Scientist: The surface this nanobody covers is a largely helical patch, mixing acidic and hydrophobic side chains, on a bacterial MmcQ/YjbR family DNA-binding protein.

The target sequence is: MNKKELIDFCLSLGPTFADTPFAKMEKGQPTVVMRHLKNKKSFAYISEREGRVNIAIKQKPEIAIELRDFFADINPAFHMNKTHWNDVLLGGDVADEQVCKMVEQSYDLIKPKR

The starting nanobody is: QVQLQESGGGLVQPGGSLRLSCAASGFTFSDYSMSWVRQAPGEGREWVSYIGKSGAFTYYADSVKGRFTIARDNVKNTLYLLMDSLKSDDTAVYYCARRARGTKNGTNLNNYDVWGQGTQVTVSS

A model of the two together, with the target as the first chain:
């Protein structure tokens, strides 16, 4: 799964949009932030690290810890609250289906209540 | 003494169900994540399913996803594998395995430090 496919998957989850709020400060490929349309809250941050696609996503704290314990390529998020947020590095031990499942979980955790 | 003891195996027809149990003793069961691993005749060991310490995270091999359910009871120190819609390809010895602390990549069998003796599951028409 490449960066474009991952963005398209995030957009497919429901009323969502992508923006690049850090583009002025970043050099090279900008971080893409995936947001719920209604509340504008971010549920995923898509970037590149050393030629690999990275996605930061939110999980319940107990799930976040157990995912890090299981997968070599899941680690506490670098730029986000580490209690809830994991960095997931694609192209390693995390299958694309598992990445999609975790993105859906992040989307659902953050979606507007009304 | 650290031990894992599987039970619940047997002979079942295709489409049938079985529940495997793994009794843990000699260690604090709730401190360890656990897996089921199977070995078919003449094959290497194949990782089947994983469960985190609290049971919050579970993970399955593609070959069993949707048919098998891993569970744990940290009060009874018991790991379970609920197997539904069994196929002949599921015929194997099933092992309960404890993951070594401080390891990553939970499908890597080298990261498991305690193994049970295994229980035979045979799916035959």
């Amino acid at each position: 799964m490449n960066k474009k496919e991952l963005i398209d998957f995030c957009l497919s989850l429901g009323p969502t949009f992508a923006d690049t709020p850090f583009a002025k400060m970043e050099k090279g490929q900008p971080t893409v932030v995936m947001r719920h349309l209604k509340n504008k809250k971010s549920f995923a941050y898509i970037s590149e690290r050393e030629g690999r696609v990275n996605i930061a996503i939110k999980q319940k704290p107990e799930i976040a810890i157990e995912l890090r314990d299981f997968f070599a390529d899941i680690n506490p998020a670098f730029h986000m609250n580490k209690t809830h947020w994991n960095d997931v590095l694609l192209g390693g031990d995390v299958a694309d289906e598992q990445v999609c499942k975790m993105v859906e979980q992040s989307y659902d955790l953050i979606k507007p209540k009304r | 003494q650290v031990q894992l003891q599987e039970s619940g195996g047997g002979l079942v027809q295709p489409g049938g169900s079985l529940r495997l149990s793994c009794a843990a003793s000699g260690f604090t069961f709730s401190d360890y994540s656990m897996s089921w691993v199977r070995q078919a005749p003449g094959e290497g060991r194949e990782w089947v399913s994983y469960i985190g310490k609290s049971g919050a995270f579970t993970y399955y091999a593609d070959s069993v996803k949707g048919r098998f359910t891993i569970a744990r009871d940290n009060v009874k120190n018991t790991l379970y594998l609920l197997m539904d819609s069994l196929k002949s390809d599921d015929t194997a010895v099933y092992y309960c395995a404890r993951r070594a602390r401080g390891t990553k990549n939970g499908t890597n069998l080298n990261n498991y430090d305690v193994w049970g003796q295994g229980t035979q599951v045979t799916v035959s028409s």

How do they meet?

Colleague: All the structures and outcomes here are predictions, not measurements. Numbering is sequential, with no antibody scheme. The binder's CDR2 hydrogen-bonds to target E66 and lays F57 against target E66, L67, F70 and F71. Its CDR3 bonds to the target backbone around D69 and F70, and its framework K65 forms a salt bridge with target E97. Each mutant is compared with the parent sequence, meaning the best design so far.

Scientist: If we introduce G106F in CDR3, should we expect the binder to improve?

Colleague: No, expect a steep decline. The glycine makes a backbone-to-backbone hydrogen bond with target F70, whereas the mutant cannot be placed reliably. Such a close approach probably leaves no room for a ring.

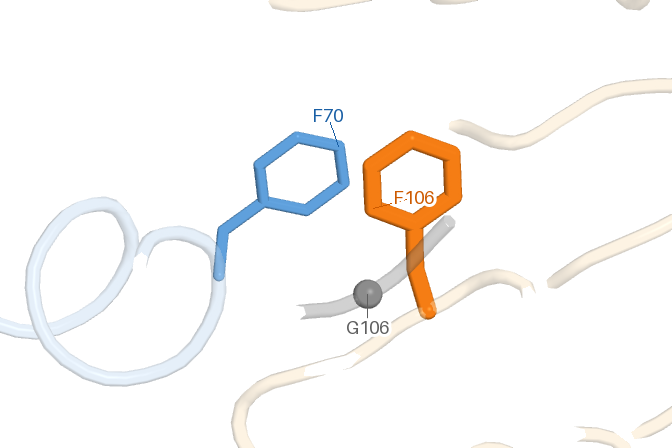
G106F beside target F70, with the old side chain gray, the new one orange and target residues blue. Each close-up shows one of several predicted models, with close polar atoms joined by dashes; the discussion ignores those that don't recur across predictions.

Scientist: How does K53A in CDR2 look for binding?

Colleague: Unremarkable, with predicted binding about unchanged, so the parent sequence stays. Both residues bond to target E66 through their backbone, which needs no lysine side chain.

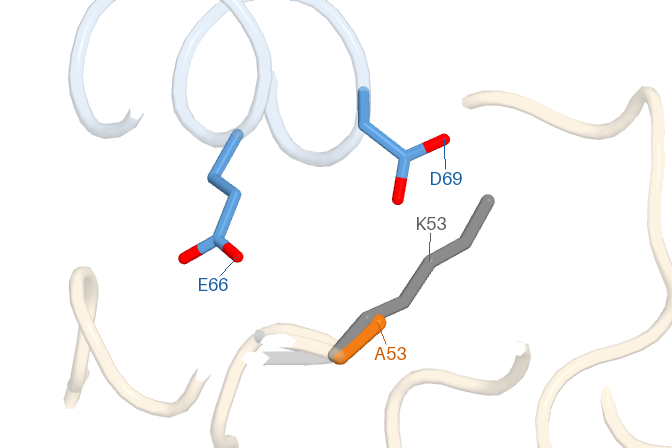
K53A beside target E66 and D69.

Scientist: Do R99L and N110S together, in CDR3, weaken or strengthen the grip?

Colleague: Neither, the modelled grip is essentially unchanged. Arginine rests against target D69 and bonds to its backbone, while leucine only grazes it. Binder position 110 has no lasting contact either way. Binder K53 gains a salt bridge with D69 and K104 loses its bond to target N75, so gains may offset losses.

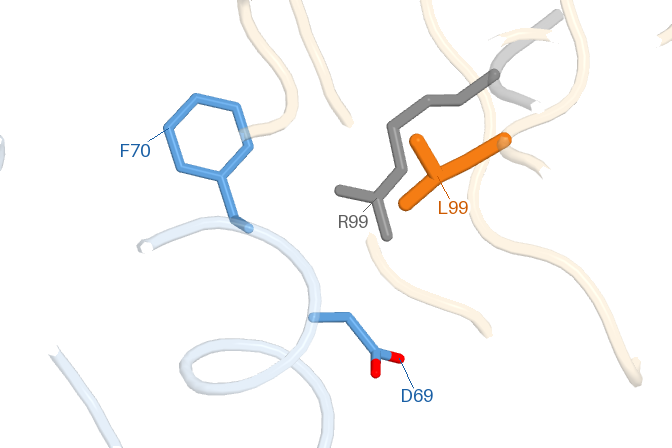
R99L beside target D69 and F70.

Scientist: Does R99K leave binding better or worse than in the parent sequence?

Colleague: Better, by prediction, and the swap is carried forward. Lysine keeps the bond to the backbone of target D69 and a positive charge near that acid. Arginine's packing goes, as does the bond from binder K104 to target N75, so the contacts don't explain the gain.

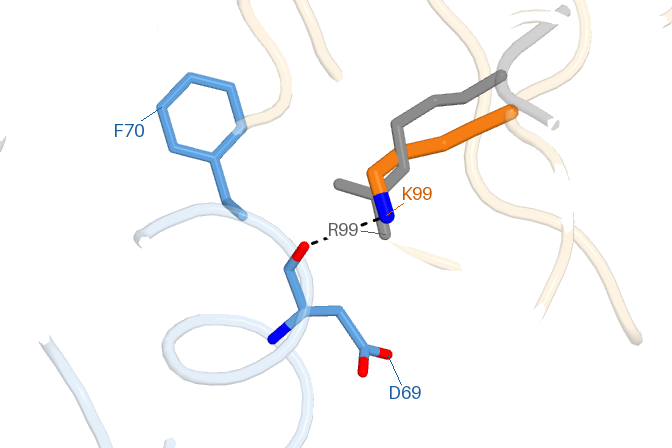
R99K beside target D69 and F70.

Scientist: Is binding lower or higher after A56R in CDR2?

Colleague: It is predicted to be lower. Arginine gains a salt bridge with target E62 and contact with I63, but loses alanine's backbone bond to target E66. An exposed charge pair may be poor compensation for that bond.

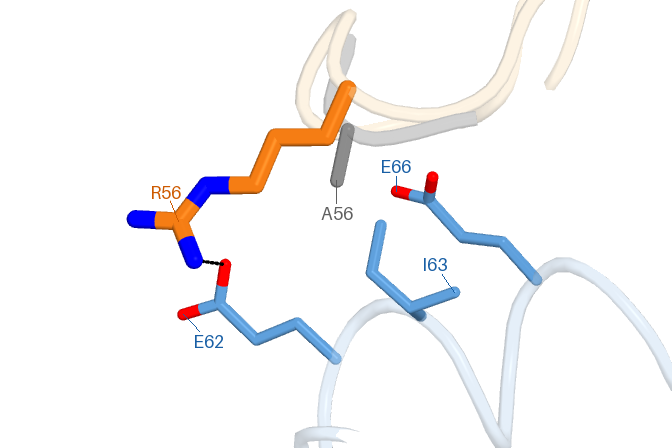
A56R with target E62, I63 and E66.

Scientist: Should we expect an improvement from N105Y in CDR3?

Colleague: No, expect a decline. The backbone bond to target F70 survives, the ring reaches target A72 and D93, and binder K104 regains its bond to target N75. These added contacts offer no clear reason for the drop.

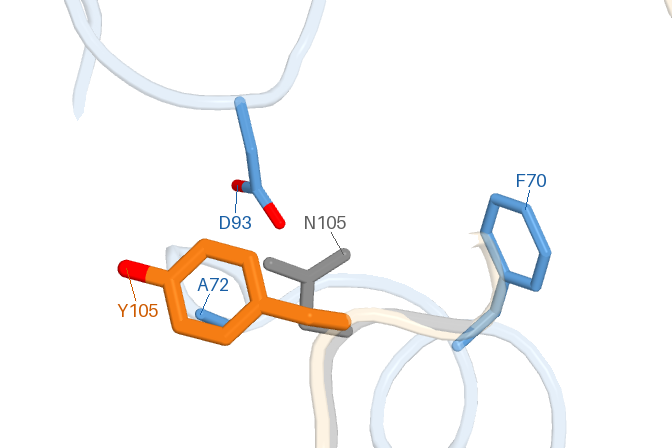
N105Y with target F70, A72 and D93.

Scientist: How does the neighbouring swap K104M look?

Colleague: Poor; computed binding deteriorates. Lysine donates hydrogen bonds to the backbone of target R68, F71 and I74. Methionine still lies against target A72, but has no ammonium group to offer those carbonyls, which is the likely cost.

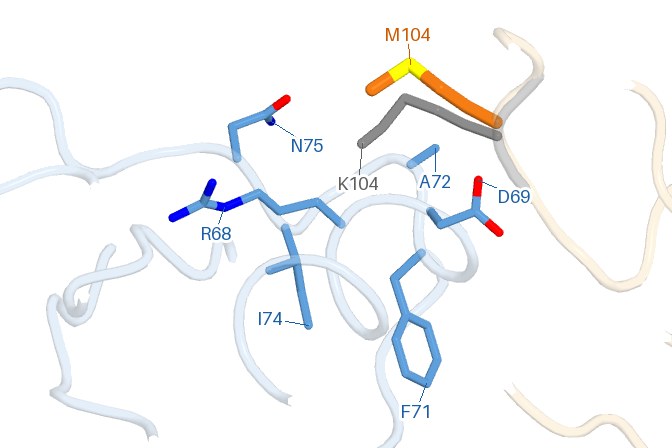
K104M with target R68, D69, F71, A72, I74 and N75.

Scientist: Does F57H in CDR2 weaken or strengthen the grip?

Colleague: It weakens the predicted grip greatly. Histidine touches target I63 and bonds to E66, but gives up L67, F70 and F71, a greasy cluster that probably suits a polar ring badly. Binder K53 and A56 lose their bonds to E66, and K65 loses its salt bridge. New bonds from binder S33 and Y50 to target D69 don't rescue it.

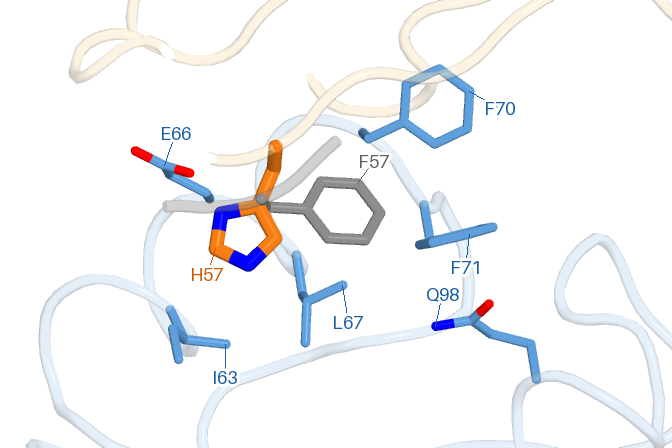
F57H with target I63, E66, L67, F70, F71 and Q98.

Scientist: Tell me whether S54R with F57I, both in CDR2, binds better or worse.

Colleague: Neither; predicted binding is about equal, so neither swap is kept. Arginine retains the backbone bond to target E66 but loses serine's side-chain bond. Isoleucine touches target I63, E66 and L67, leaving F70 and F71. Binder G55 and A56 add contacts with E66, while K65's bridge goes. Staying hydrophobic at 57 may limit the damage, though one swap could mask the other.

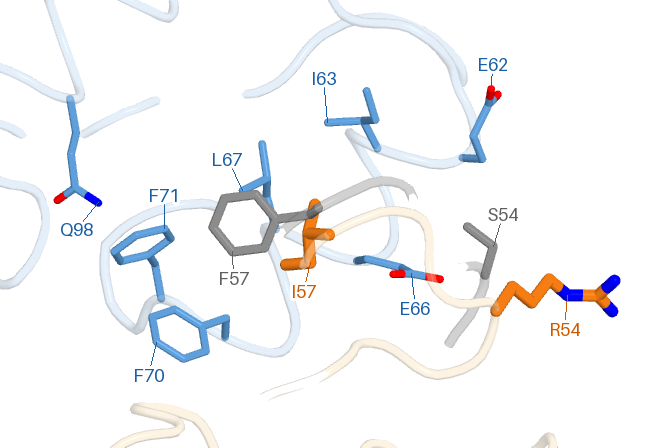
F57I and S54R with target E62, I63, E66, L67, F70, F71 and Q98.

Scientist: Is binding lower or higher after K104L with N105R in CDR3?

Colleague: Neither; it is modelled as essentially the same, and the parent sequence stands. Leucine loses lysine's bonds to the target backbone but still touches target A72. Arginine keeps the backbone bond to target F70 and adds contact with A72. It might compensate for the lost lysine, but the pair can't establish that.

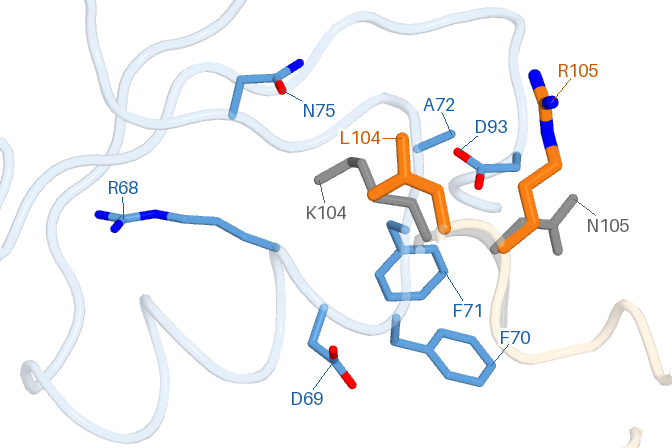
K104L and N105R with target R68, D69, F70, F71, A72, N75 and D93.

Scientist: If we introduce Y59W in CDR2, should the binder improve?

Colleague: No, expect a decline. Tyrosine lies against target F70 and F71. Tryptophan keeps F70 but trades F71 for target Q98, and binder K65 loses its bridge to target E97. The larger ring seems to fit this aromatic patch less well.

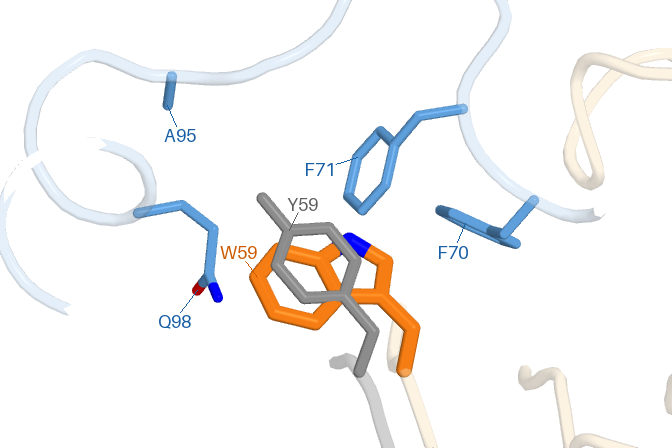
Y59W with target F70, F71, A95 and Q98.

Scientist: How does Y59K with G106E look?

Colleague: Very poor; predicted binding deteriorates sharply. With no trustworthy placement for this mutant, there are no new contacts to read. Losing the ring against target F70 and F71 could hurt, as could crowding glycine's backbone bond to F70, but the blame can't be divided.

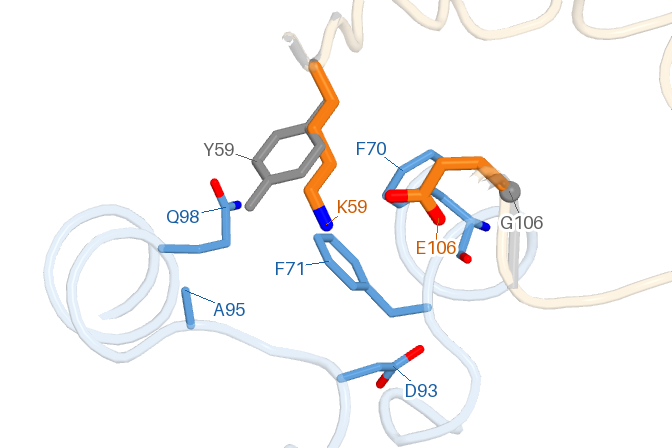
Y59K and G106E laid onto the parent's pose, with target F70, F71, D93, A95 and Q98.

Scientist: Does G55S in CDR2 loosen or tighten the grip?

Colleague: Neither, the expected grip hardly moves. Serine, like glycine, only brushes target E66, though binder A56 now leans on that residue. A small side chain seems tolerated, but the glycine stays.

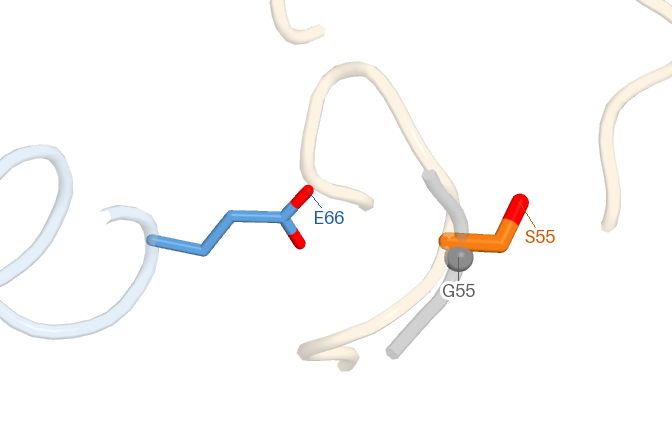
G55S beside target E66.

Scientist: Does S54R with N105R leave binding better or worse?

Colleague: Better, as computed, and both swaps join R99K in the parent sequence. Binder R54 keeps only the backbone bond to target E66, while R105 keeps its bond to target F70 and adds contact with A72. Extra positive charge may suit this acidic surface, although no new salt bridge appears. Neither swap occurs alone, so the credit belongs to the pair.

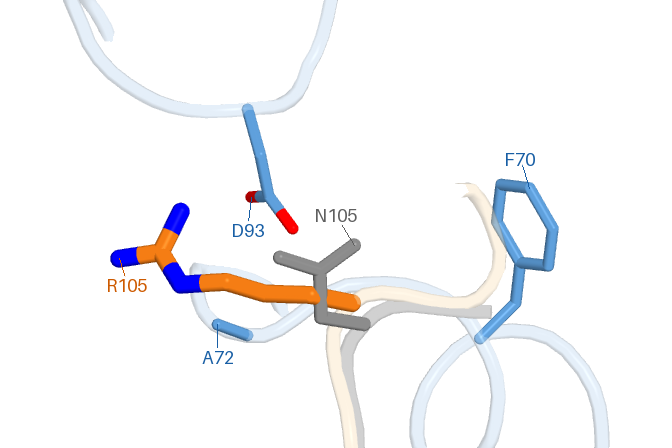
N105R with target F70, A72 and D93.

Scientist: Is binding lower or higher after G55H?

Colleague: Much lower in the prediction. Histidine, like glycine, scarcely reaches target E66, and binder K65 loses its bridge. That hardly explains so large a fall. Since serine is tolerated, perhaps this part of CDR2 cannot accommodate bulk.

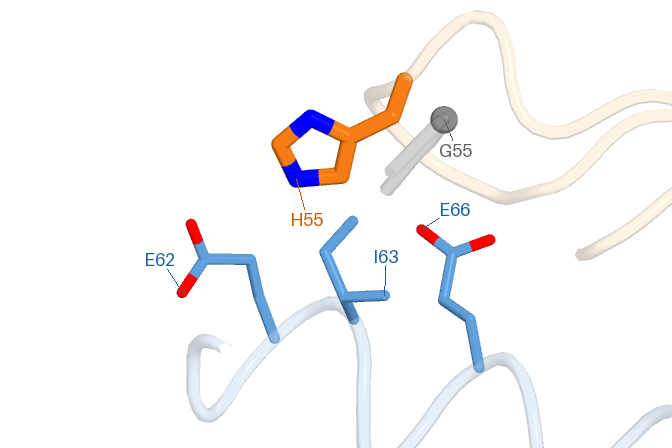
G55H with target E62, I63 and E66.

Scientist: If we introduce K53A into the current parent sequence, should we expect improvement?

Colleague: Yes, improvement is expected, and the swap is kept. Its backbone bond to target E66 persists, binder G55 adds another, and binder S33 and Y50 bond to target D69. The same swap is neutral in the starting design, so context matters. With arginine now at 54, removing the adjacent lysine may let the loop settle.

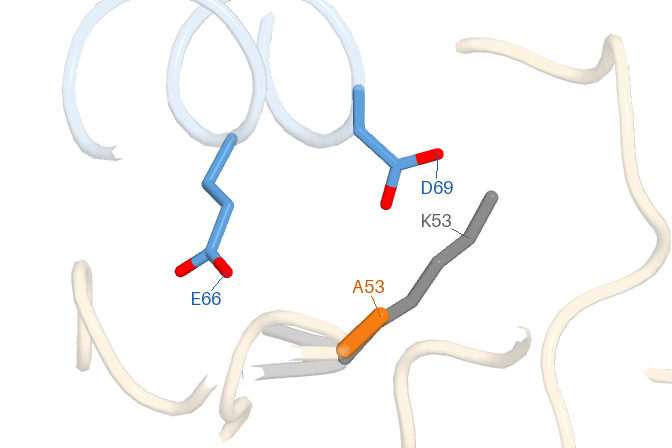
K53A beside target E66 and D69.

Scientist: How does A56T look for binding?

Colleague: Poor; modelled binding falls. Threonine adds hydrogen bonds to target E66 and the backbone of E62, but loses alanine's contact with target I63. Burying a hydroxyl costs its bonds to water, and since arginine also fares worse, this position probably prefers something small.

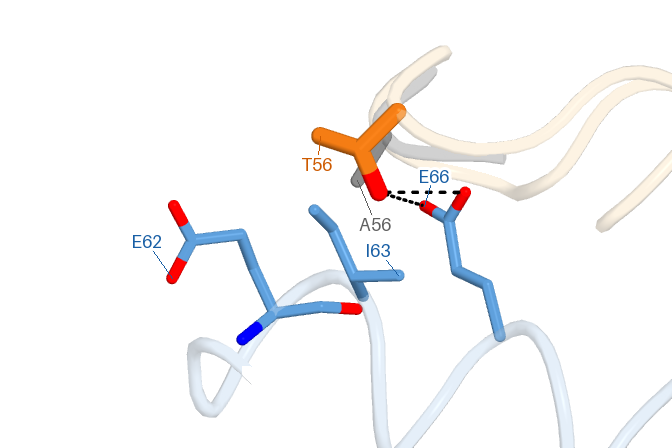
A56T with target E62, I63 and E66.

Scientist: Does F57Y weaken or strengthen the grip?

Colleague: It is predicted to weaken it. The ring stays against target L67, F70 and F71 and gains a bond to Q98, but its packing with target E66 and binder K65's bridge both disappear. Accommodating the hydroxyl may shift the ring unfavorably.

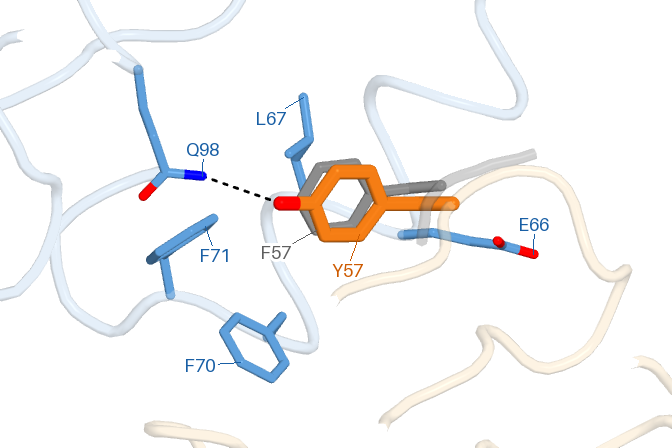
F57Y with target E66, L67, F70, F71 and Q98.

Scientist: Tell me whether A53R with R105G binds better or worse than the parent sequence.

Colleague: Far worse, by prediction. Arginine keeps the backbone bond to target E66. Glycine bonds to the backbone of target D69 as well as F70, but loses contact with A72. Binder F57 stops pressing against E66, and K65's bridge goes. Renewed bulk at 53 or a floppier CDR3 could be responsible; this mutant doesn't separate them.

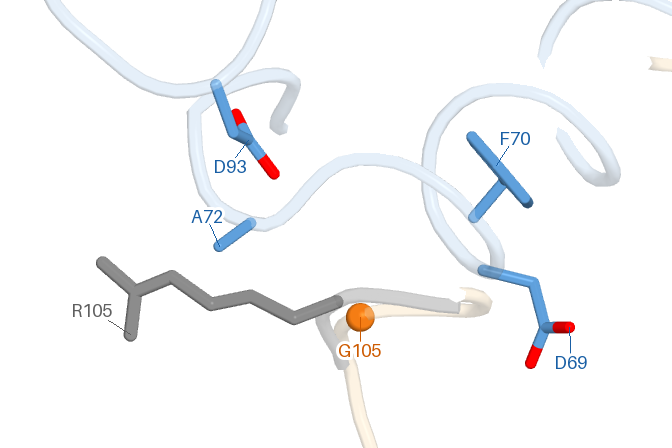
R105G with target D69, F70, A72 and D93.

Scientist: Which design is best overall?

Colleague: The one carrying K53A, S54R, R99K and N105R. It is predicted to bind far better than the start, with a confidently modelled interface in which binder K99 also forms a salt bridge with target D69.

Its sequence is: QVQLQESGGGLVQPGGSLRLSCAASGFTFSDYSMSWVRQAPGEGREWVSYIGARGAFTYYADSVKGRFTIARDNVKNTLYLLMDSLKSDDTAVYYCARKARGTKRGTNLNNYDVWGQGTQVTVSS

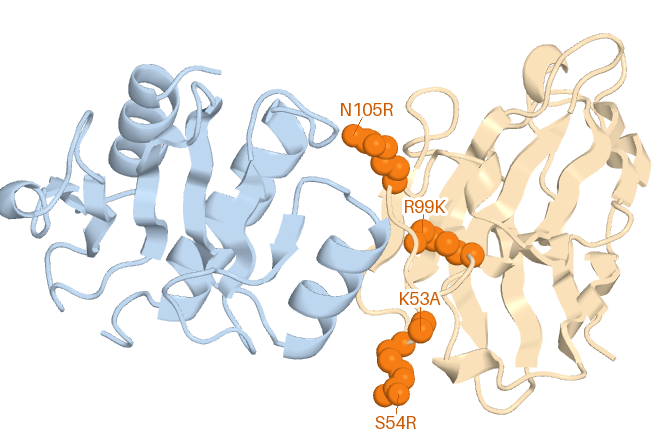
The whole final complex, with the target pale blue, the binder pale orange and side chains that differ from the start as orange spheres.

Scientist: So what does this target want from a binder?

Colleague: The predictions favor a CDR2 whose backbone, from 53 to 57, cradles target E66, with small residues at 53, 55 and 56. They favor phenylalanine at 57 and tyrosine at 59 against target F70 and F71, with binder W47, Y50 and T107 also surrounding F70. In CDR3 they favor lysine at 99 beside target D69, lysine at 104 for the target's backbone carbonyls, and glycine at 106. Arginines at 54 and 105 are favored as a pair.

They argue against bulk at binder positions 55, 56 and 106, polar rings at 57, tryptophan at 59 and tyrosine at 105. The bridge from binder K65 to target E97 seems worth keeping, since many poorer mutants lose it, though a neutral one does too. Above all, they favor preserving the backbone bonds and hydrophobic fit over trading them for new side-chain bonds.